Client: The target is a four helix bundle protein from Candidatus Woesebacteria: MSSSFGGIPRSLERGGCHKITKKFPKDELYGVISQLRRASSSVPANIVEGFYRHSTKELINFLFNARGSTGEVIYFLLLSKDLGYIDQERYIKMREKCELLAMSINALINSLNKK

The starting nanobody, numbered sequentially, is: QVQLVESGGGSAQPGGSLRLSCAVSGSTSNIFFAGWFRQAPGKQRELVARIIREDGATNYADSVKGRFTISRDNGWNTVYLQSNSLKPEDSAVYYCNVVTAYDGFWLLPAYWGQGTQVTVSS

Backbone model:
Amino acid sequence: MSSSFGGIPRSLERGGCHKITKKFPKDELYGVISQLRRASSSVPANIVEGFYRHSTKELINFLFNARGSTGEVIYFLLLSKDLGYIDQERYIKMREKCELLAMSINALINSLNKK
Amino acid sequence: QVQLVESGGGSAQPGGSLRLSCAVSGSTSNIFFAGWFRQAPGKQRELVARIIREDGATNYADSVKGRFTISRDNGWNTVYLQSNSLKPEDSAVYYCNVVTAYDGFWLLPAYWGQGTQVTVSS
């Protein structure tokens, strides 16, 4: 894992979504595979962008974007389960990881808004 | 898991200096960002300064640029905020923040200390 990329490993989004989409039908390459990989990479990208900004308001805005992308990942995971590309057990495990991430993002937003 | 303890707060006269320290214990190898935020009564917590592990790049709030300097030791066991030319507007509770890049595959947990009070007399 290279540290030259600003310290957030590109493989964060690959540890789950990239691996499971390797087994999806190839005709989904530009469909579900592409969308799931894009959404999952957008989460850490927005978090990193927010931390490079100068103000708390900008940081919060990027954290909102990251939270939105997390919901998009959950949607495409559900779609993948409904289409039979992943089973119920795998969907639940990955959804739970996404929910933990969303909770972390929410906790950070709340701490930044604390009075 | 990472635990943070701030120290170095206290009272200062306008124009004075304080050096805040954040002792970082636990698994420090995954730290991506470290920073200082502050919160005055009735206000939102606001960014003061941050430092990126990978290249040492720093970022400062406009209100503290040229007066405050963030730094850290080589092991990231301590993160510092050198606060010079202090103003009454700098009075706040100062919180150390660390964000780790690795916790399993997805998690980017943020850790916060309990805070240290800085009071600059008016």

Consultant: Every structure and binding effect here comes from computation, not measurement.

Client: Is the L108I variant predicted to bind the target more strongly?

Consultant: No, it appears comparable. Neither version of this CDR3 residue yields a reliable pose, so there are no contacts to interpret. The starting design remains the incumbent.

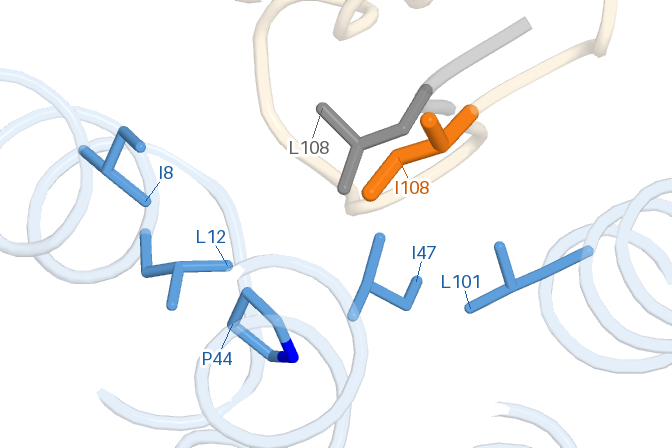
L108I near target P44, I47 and L101, with the old side chain gray, the new one orange and target residues blue. In every panel, a dashed line is a polar contact in that particular model; the text follows the consensus of the predictions, so the two can differ.

Client: How would you classify F32K/V99A/L107G?

Consultant: Affinity-reducing, by prediction. The swaps remove hydrophobic bulk from CDR1 and CDR3, but with the pose still uncertain, the cause is unclear.

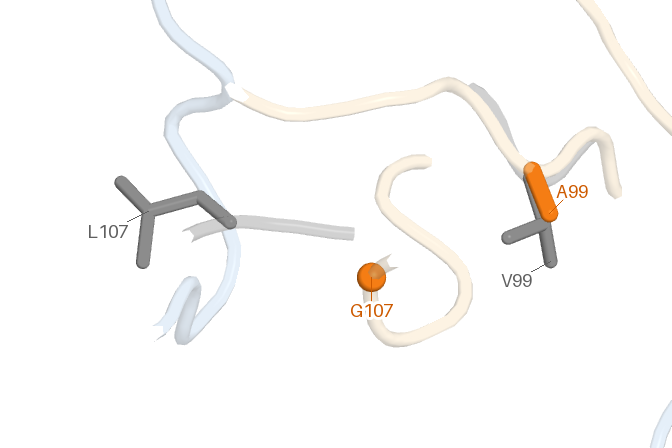
L107G and V99A, with the old binder overlaid on the new pose and no target residue close enough to draw.

Client: Should L108Y be considered a gain-of-binding variant?

Consultant: No, it is predicted to lose binding. Tyrosine adds a ring and a hydroxyl, but no dependable pose shows what they meet.

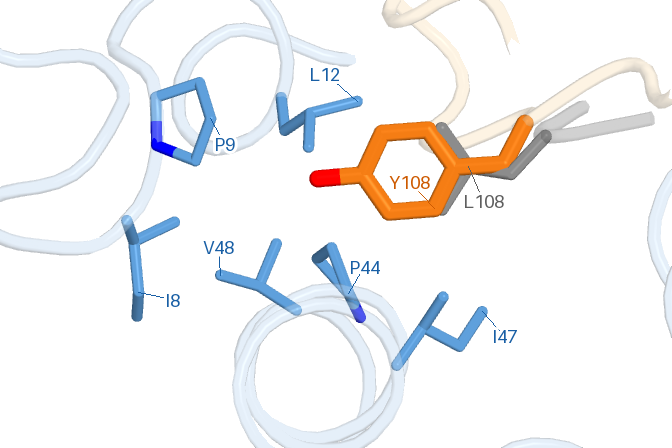
L108Y near target L12, P44 and I47.

Client: Is F32M expected to bind more strongly?

Consultant: No, it looks comparable. A flexible side chain in place of this CDR1 ring leaves the pose unresolved.

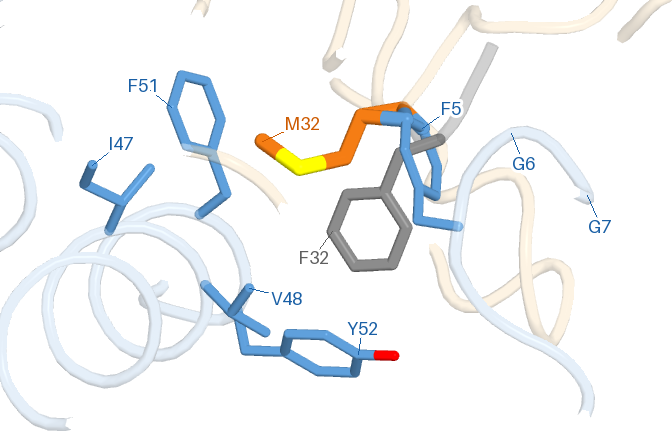
F32M near target V48, F51 and Y52.

Client: How do you classify F33V?

Consultant: Affinity-enhancing in the prediction. A confident pose emerges, with V33 of CDR1 resting against target F51. The smaller side chain may leave room for that target ring. This becomes the incumbent.

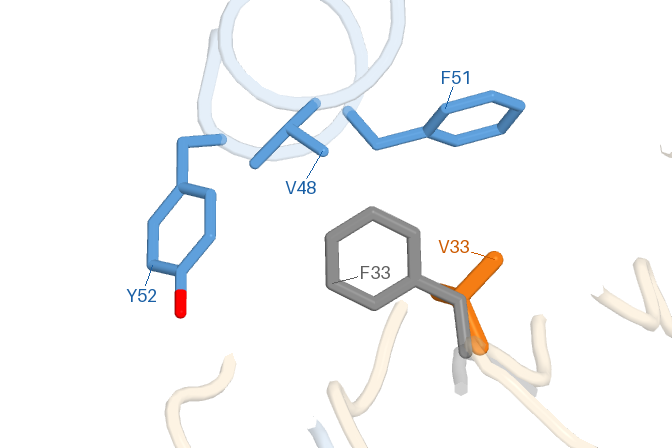
F33V near target V48, F51 and Y52.

Client: Does V33I count as a gain of binding?

Consultant: No, modelled binding falls. Isoleucine still meets target F51, but the pose shifts. Binder F37, R50 and W112 gain packing, while binder F32 leaves target F51 and binder D55 loses its hydrogen bond to target Y52. Even one extra carbon seems to crowd this spot, so valine stays.

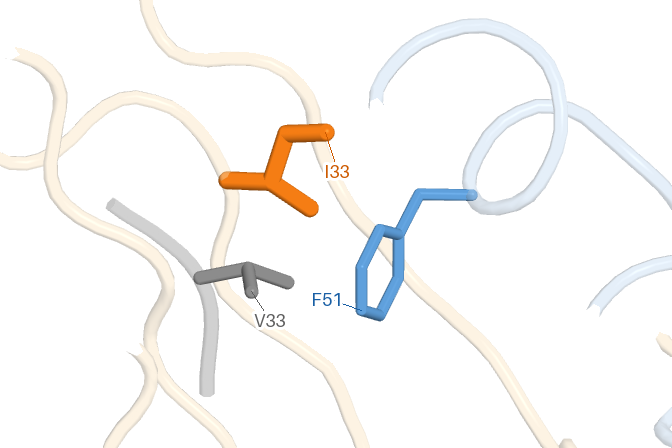
V33I beside target F51.

Client: Is R50F/E54F/N59Q predicted to bind more strongly?

Consultant: No, it appears weaker, and the pose becomes unreliable. In the incumbent's CDR2, R50 packs against target F51 and hydrogen-bonds to the backbone of F51 and R53, while E54 and N59 lie against target F5 and H54 respectively. No single swap can be blamed.

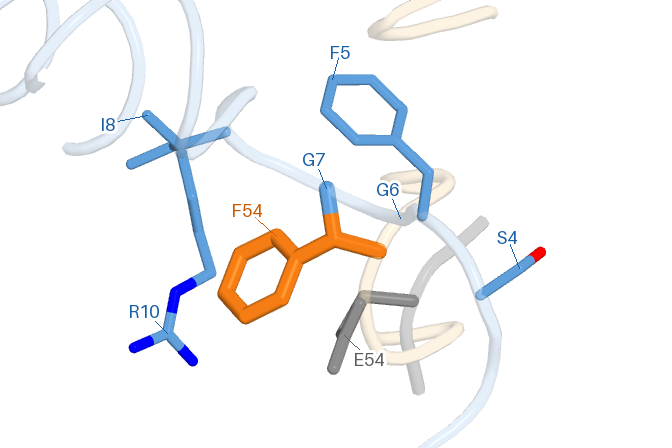
E54F near target F5, G6 and G7.

Client: Where does L107Y fall?

Consultant: Strongly affinity-enhancing, as computed. The leucine has no stable target contact, whereas tyrosine rests on target L100. Its longer, flat side chain probably lets CDR3 cover more of that helix's nonpolar surface. The incumbent now carries F33V/L107Y.

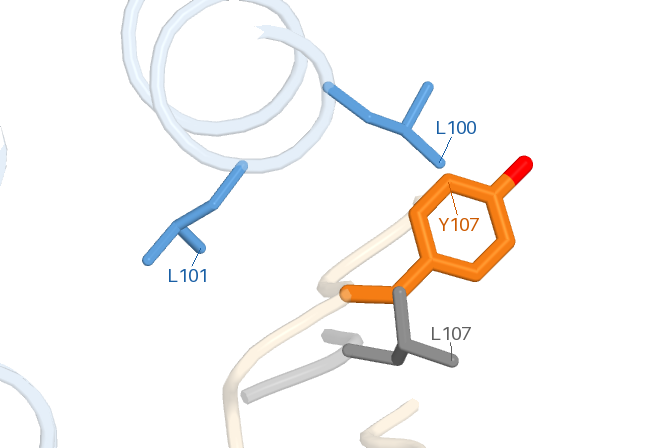
L107Y beside target L100 and L101.

Client: Should L108H be considered a gain?

Consultant: No, it is predicted to lose a great deal of binding. Binder L108 packs against target I47 and makes a backbone hydrogen bond to target S104; with histidine, no trustworthy pose remains. A polar ring probably suits this greasy site poorly.

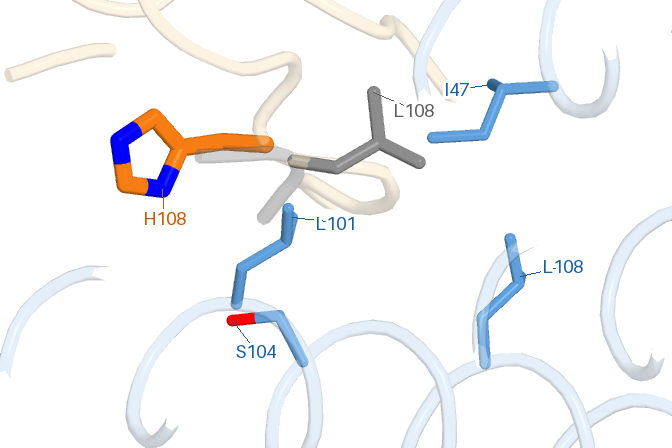
L108H near target I47, L101, S104 and L108.

Client: Is R50Y/L108F/P109E expected to bind more strongly?

Consultant: Yes, it appears stronger. Binder F108 keeps the leucine's contacts and adds packing with target L101, S104, I105 and L108, plausibly filling the groove between helices better. Binder Y50 stays on target F51 but lacks arginine's hydrogen bond to the target R53 backbone. Neither proline nor glutamate at binder position 109 makes a lasting contact.

In the framework, Q39 and R45 gain hydrogen bonds to target K114 and T56 respectively, and L47 meets target H54, though R45 stops packing against target K114. This round cannot divide the credit, and all three swaps join the incumbent.

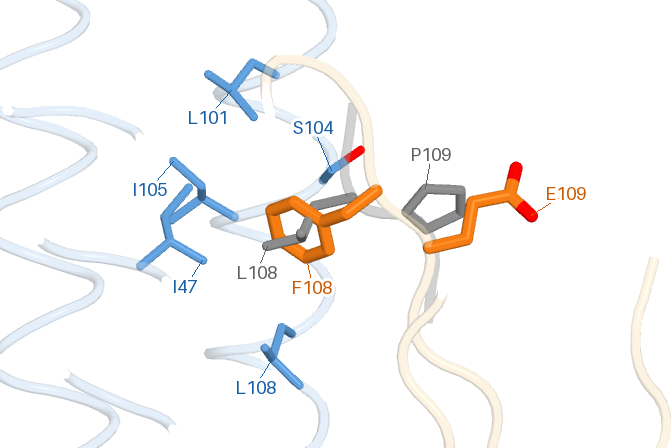
L108F and P109E near target I47, L101, I105 and L108.

Client: How would you classify V33A/I52L/D55G?

Consultant: Affinity-reducing, by prediction. Binder A33 no longer reaches target F51, and binder G55 gives up aspartate's packing and hydrogen bond with target Y52. Binder L52 still meets that tyrosine, and binder D103 picks up target E13. The two shortened side chains are plausible causes, but neither is tested alone.

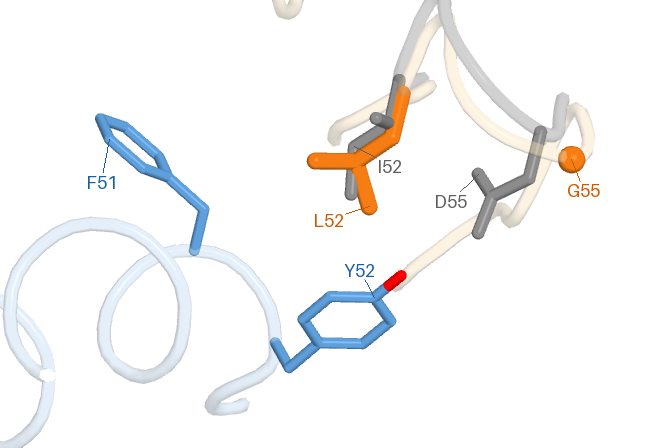
I52L and D55G near target F51 and Y52.

Client: Is F105G a gain-of-binding variant?

Consultant: No, computed binding drops sharply. This CDR3 phenylalanine lies across target P44, I47, V48 and F51, while glycine only grazes target S11 and L12. Removing the ring presumably leaves that hydrophobic patch uncovered.

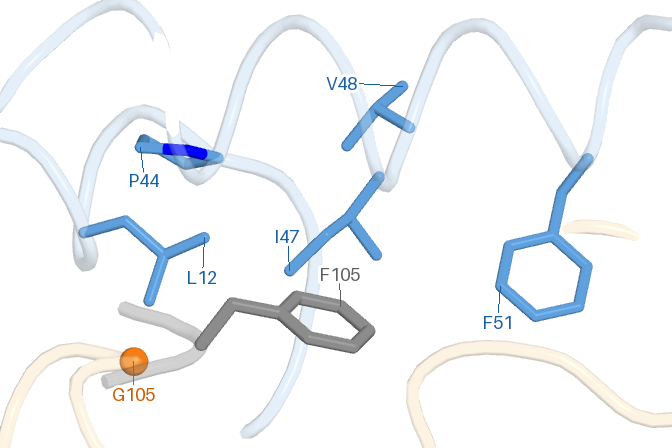
F105G near target P44, I47, V48 and F51.

Client: Is E54T predicted to bind more strongly?

Consultant: No, it appears much weaker. The glutamate only brushes target G7, and threonine only brushes target Y52, so local contacts don't explain it. Elsewhere, binder Q44, R45 and N59 lose hydrogen bonds to target N113, T56 and F51 respectively, while binder Y60 gains one to target H54. The effect may be indirect, through how CDR2 sits.

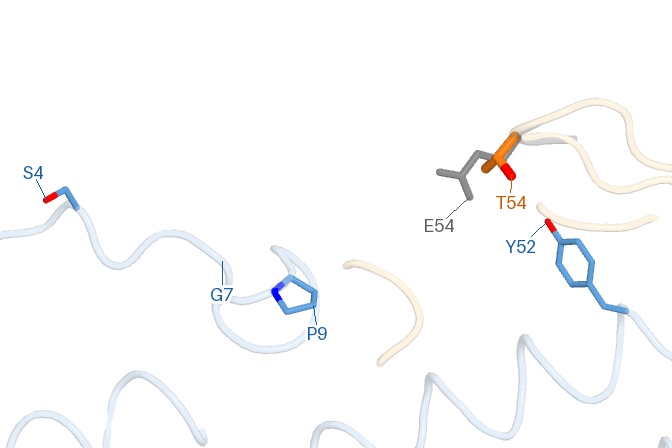
E54T near target G7, P9 and Y52.

Client: How do you classify W106M?

Consultant: Heavily affinity-reducing in the prediction. The CDR3 tryptophan nestles among target G15, S40, V43, V73, C98 and L101, whereas methionine reaches only target K97. A slim, flexible chain apparently cannot replace the broad double ring in that pocket.

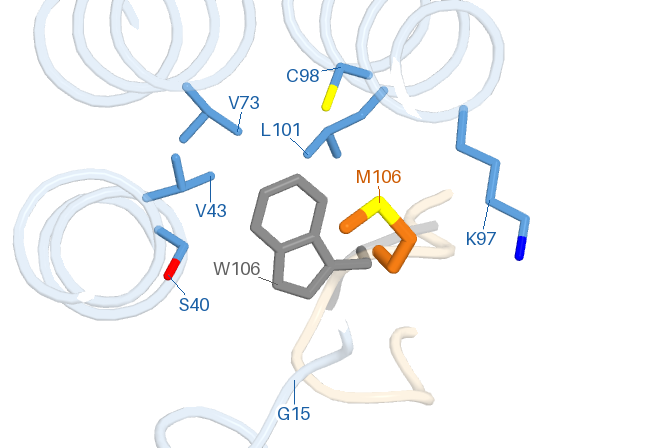
W106M near target V43, V73, K97, C98 and L101.

Client: Should F32R be considered a gain?

Consultant: No, predicted binding is neutral. Binder F32 rests on target V48 and F51, and arginine holds no consistent contact, so that packing seems dispensable. The incumbent keeps phenylalanine.

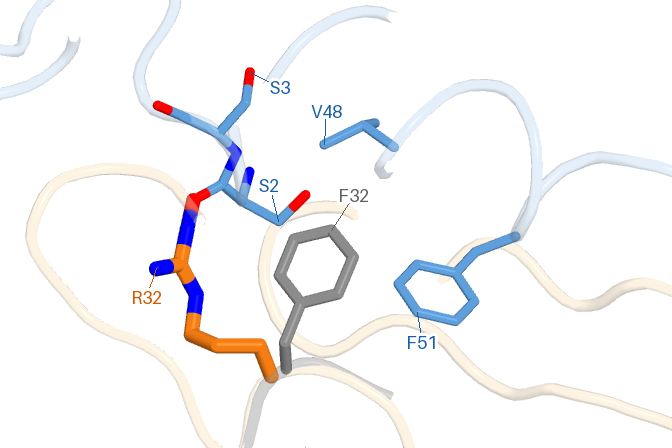
F32R near target V48 and F51.

Client: Is F108N expected to bind more strongly?

Consultant: No, it looks far weaker, and no reliable pose survives. A small polar amide is probably a poor substitute for a ring surrounded by target I47, L101, I105 and L108.

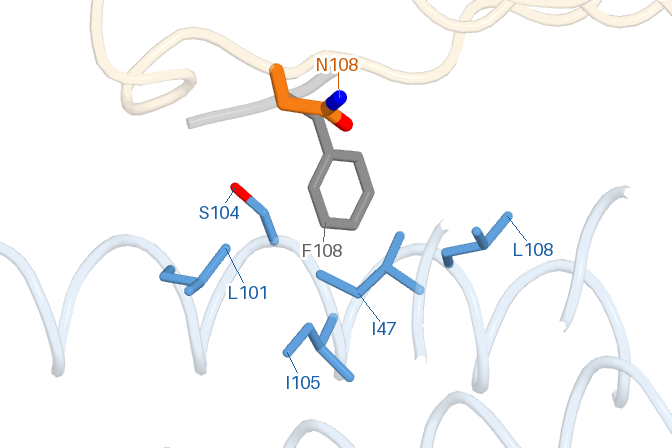
F108N overlaid on the earlier design's pose, near target I47, L101, I105 and L108.

Client: And how would you classify F108S?

Consultant: Strongly affinity-reducing, as modelled. Serine retains the backbone hydrogen bond to target S104 but none of the ring's packing. That suggests the position's value lies largely in its nonpolar side chain.

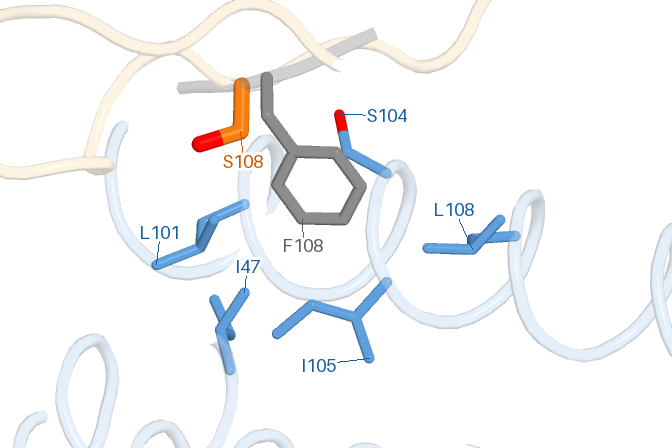
F108S near target I47, L101, S104 and I105.

Client: Does V33F count as a gain of binding?

Consultant: No, it is predicted to lose heavily. Restoring the original phenylalanine in place of the valine against target F51 leaves the pose uncertain again, despite the other adopted swaps. Like the isoleucine result, this points to limited room.

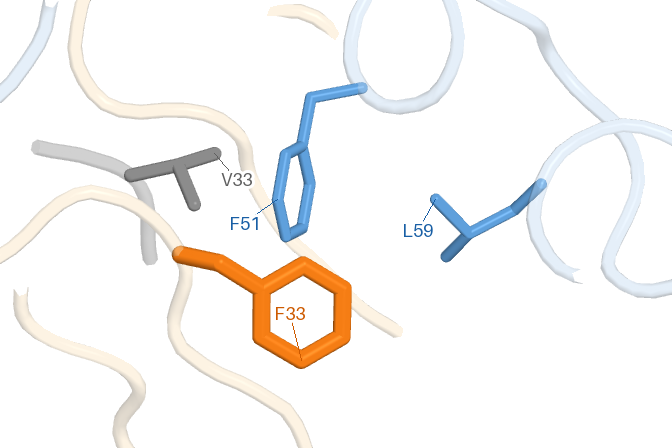
V33F near target F51 and L59.

Client: Is Y50R predicted to bind more strongly?

Consultant: No, it appears weaker. Both residues pack against target F51, and arginine adds hydrogen bonds to the backbone of target F51 and R53. Binder A110 also gains target L108, but binder N59 loses its bond to target F51 and binder L47 leaves target S55. Tyrosine thus helps in its own right, perhaps by letting its neighbors settle better. Extra hydrogen bonds from one residue need not improve the whole interface.

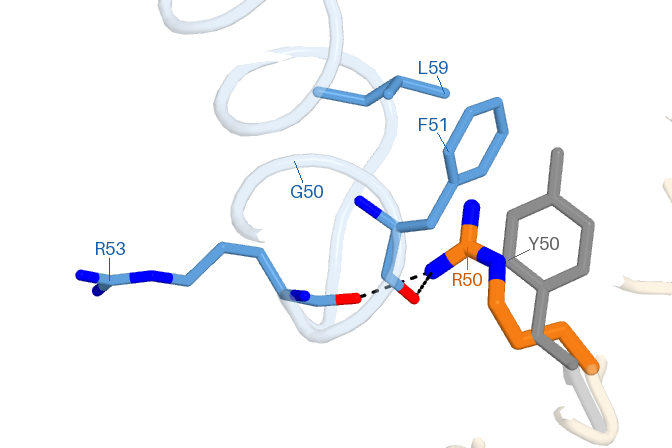
Y50R near target G50, F51 and R53.

Client: Which design is best overall?

Consultant: The incumbent carrying F33V/R50Y/L107Y/L108F/P109E, which has a confidently modelled interface and is predicted to bind far better than the start.

Its sequence is: QVQLVESGGGSAQPGGSLRLSCAVSGSTSNIFVAGWFRQAPGKQRELVAYIIREDGATNYADSVKGRFTISRDNGWNTVYLQSNSLKPEDSAVYYCNVVTAYDGFWYFEAYWGQGTQVTVSS

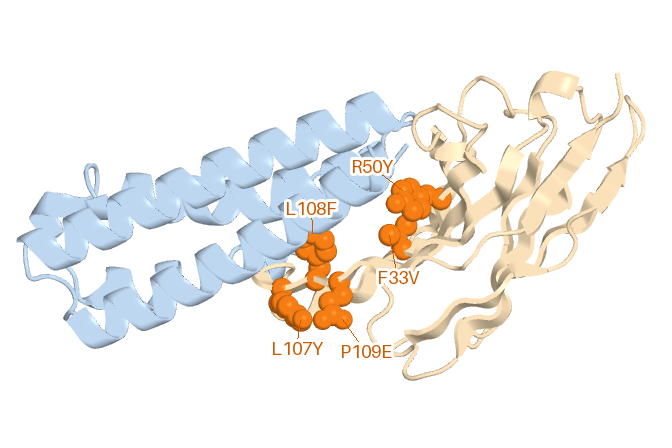
The whole final complex, target pale blue and binder pale orange, with side chains that differ from the start as orange spheres.

Client: What does this target want from a binder?

Consultant: The predictions favor an aromatic run in CDR3: F105 over target P44, I47, V48 and F51; W106 in the pocket lined by target V43, V73, C98 and L101; Y107 on target L100; and F108 between target I47 and the helix bearing L101, I105 and L108. Around target F51, they favor a compact valine at binder position 33 and tyrosine over arginine at 50.

Polar contacts surround this core in the model, though none is tested alone: binder D103 forms a salt bridge with target K97, binder D55 hydrogen-bonds to target Y52, and binder N59 bonds to the backbone of target F51 and R53. The nanobody's framework adds bonds near the target's C terminus and to its T56.

The predictions argue against enlarging binder residue 33, replacing the rings at 105 or 106, putting polar side chains at 108, or trading E54 for threonine, however little it seems to touch. Binder position 32 looks tolerant, and the contribution of E109 remains unknown.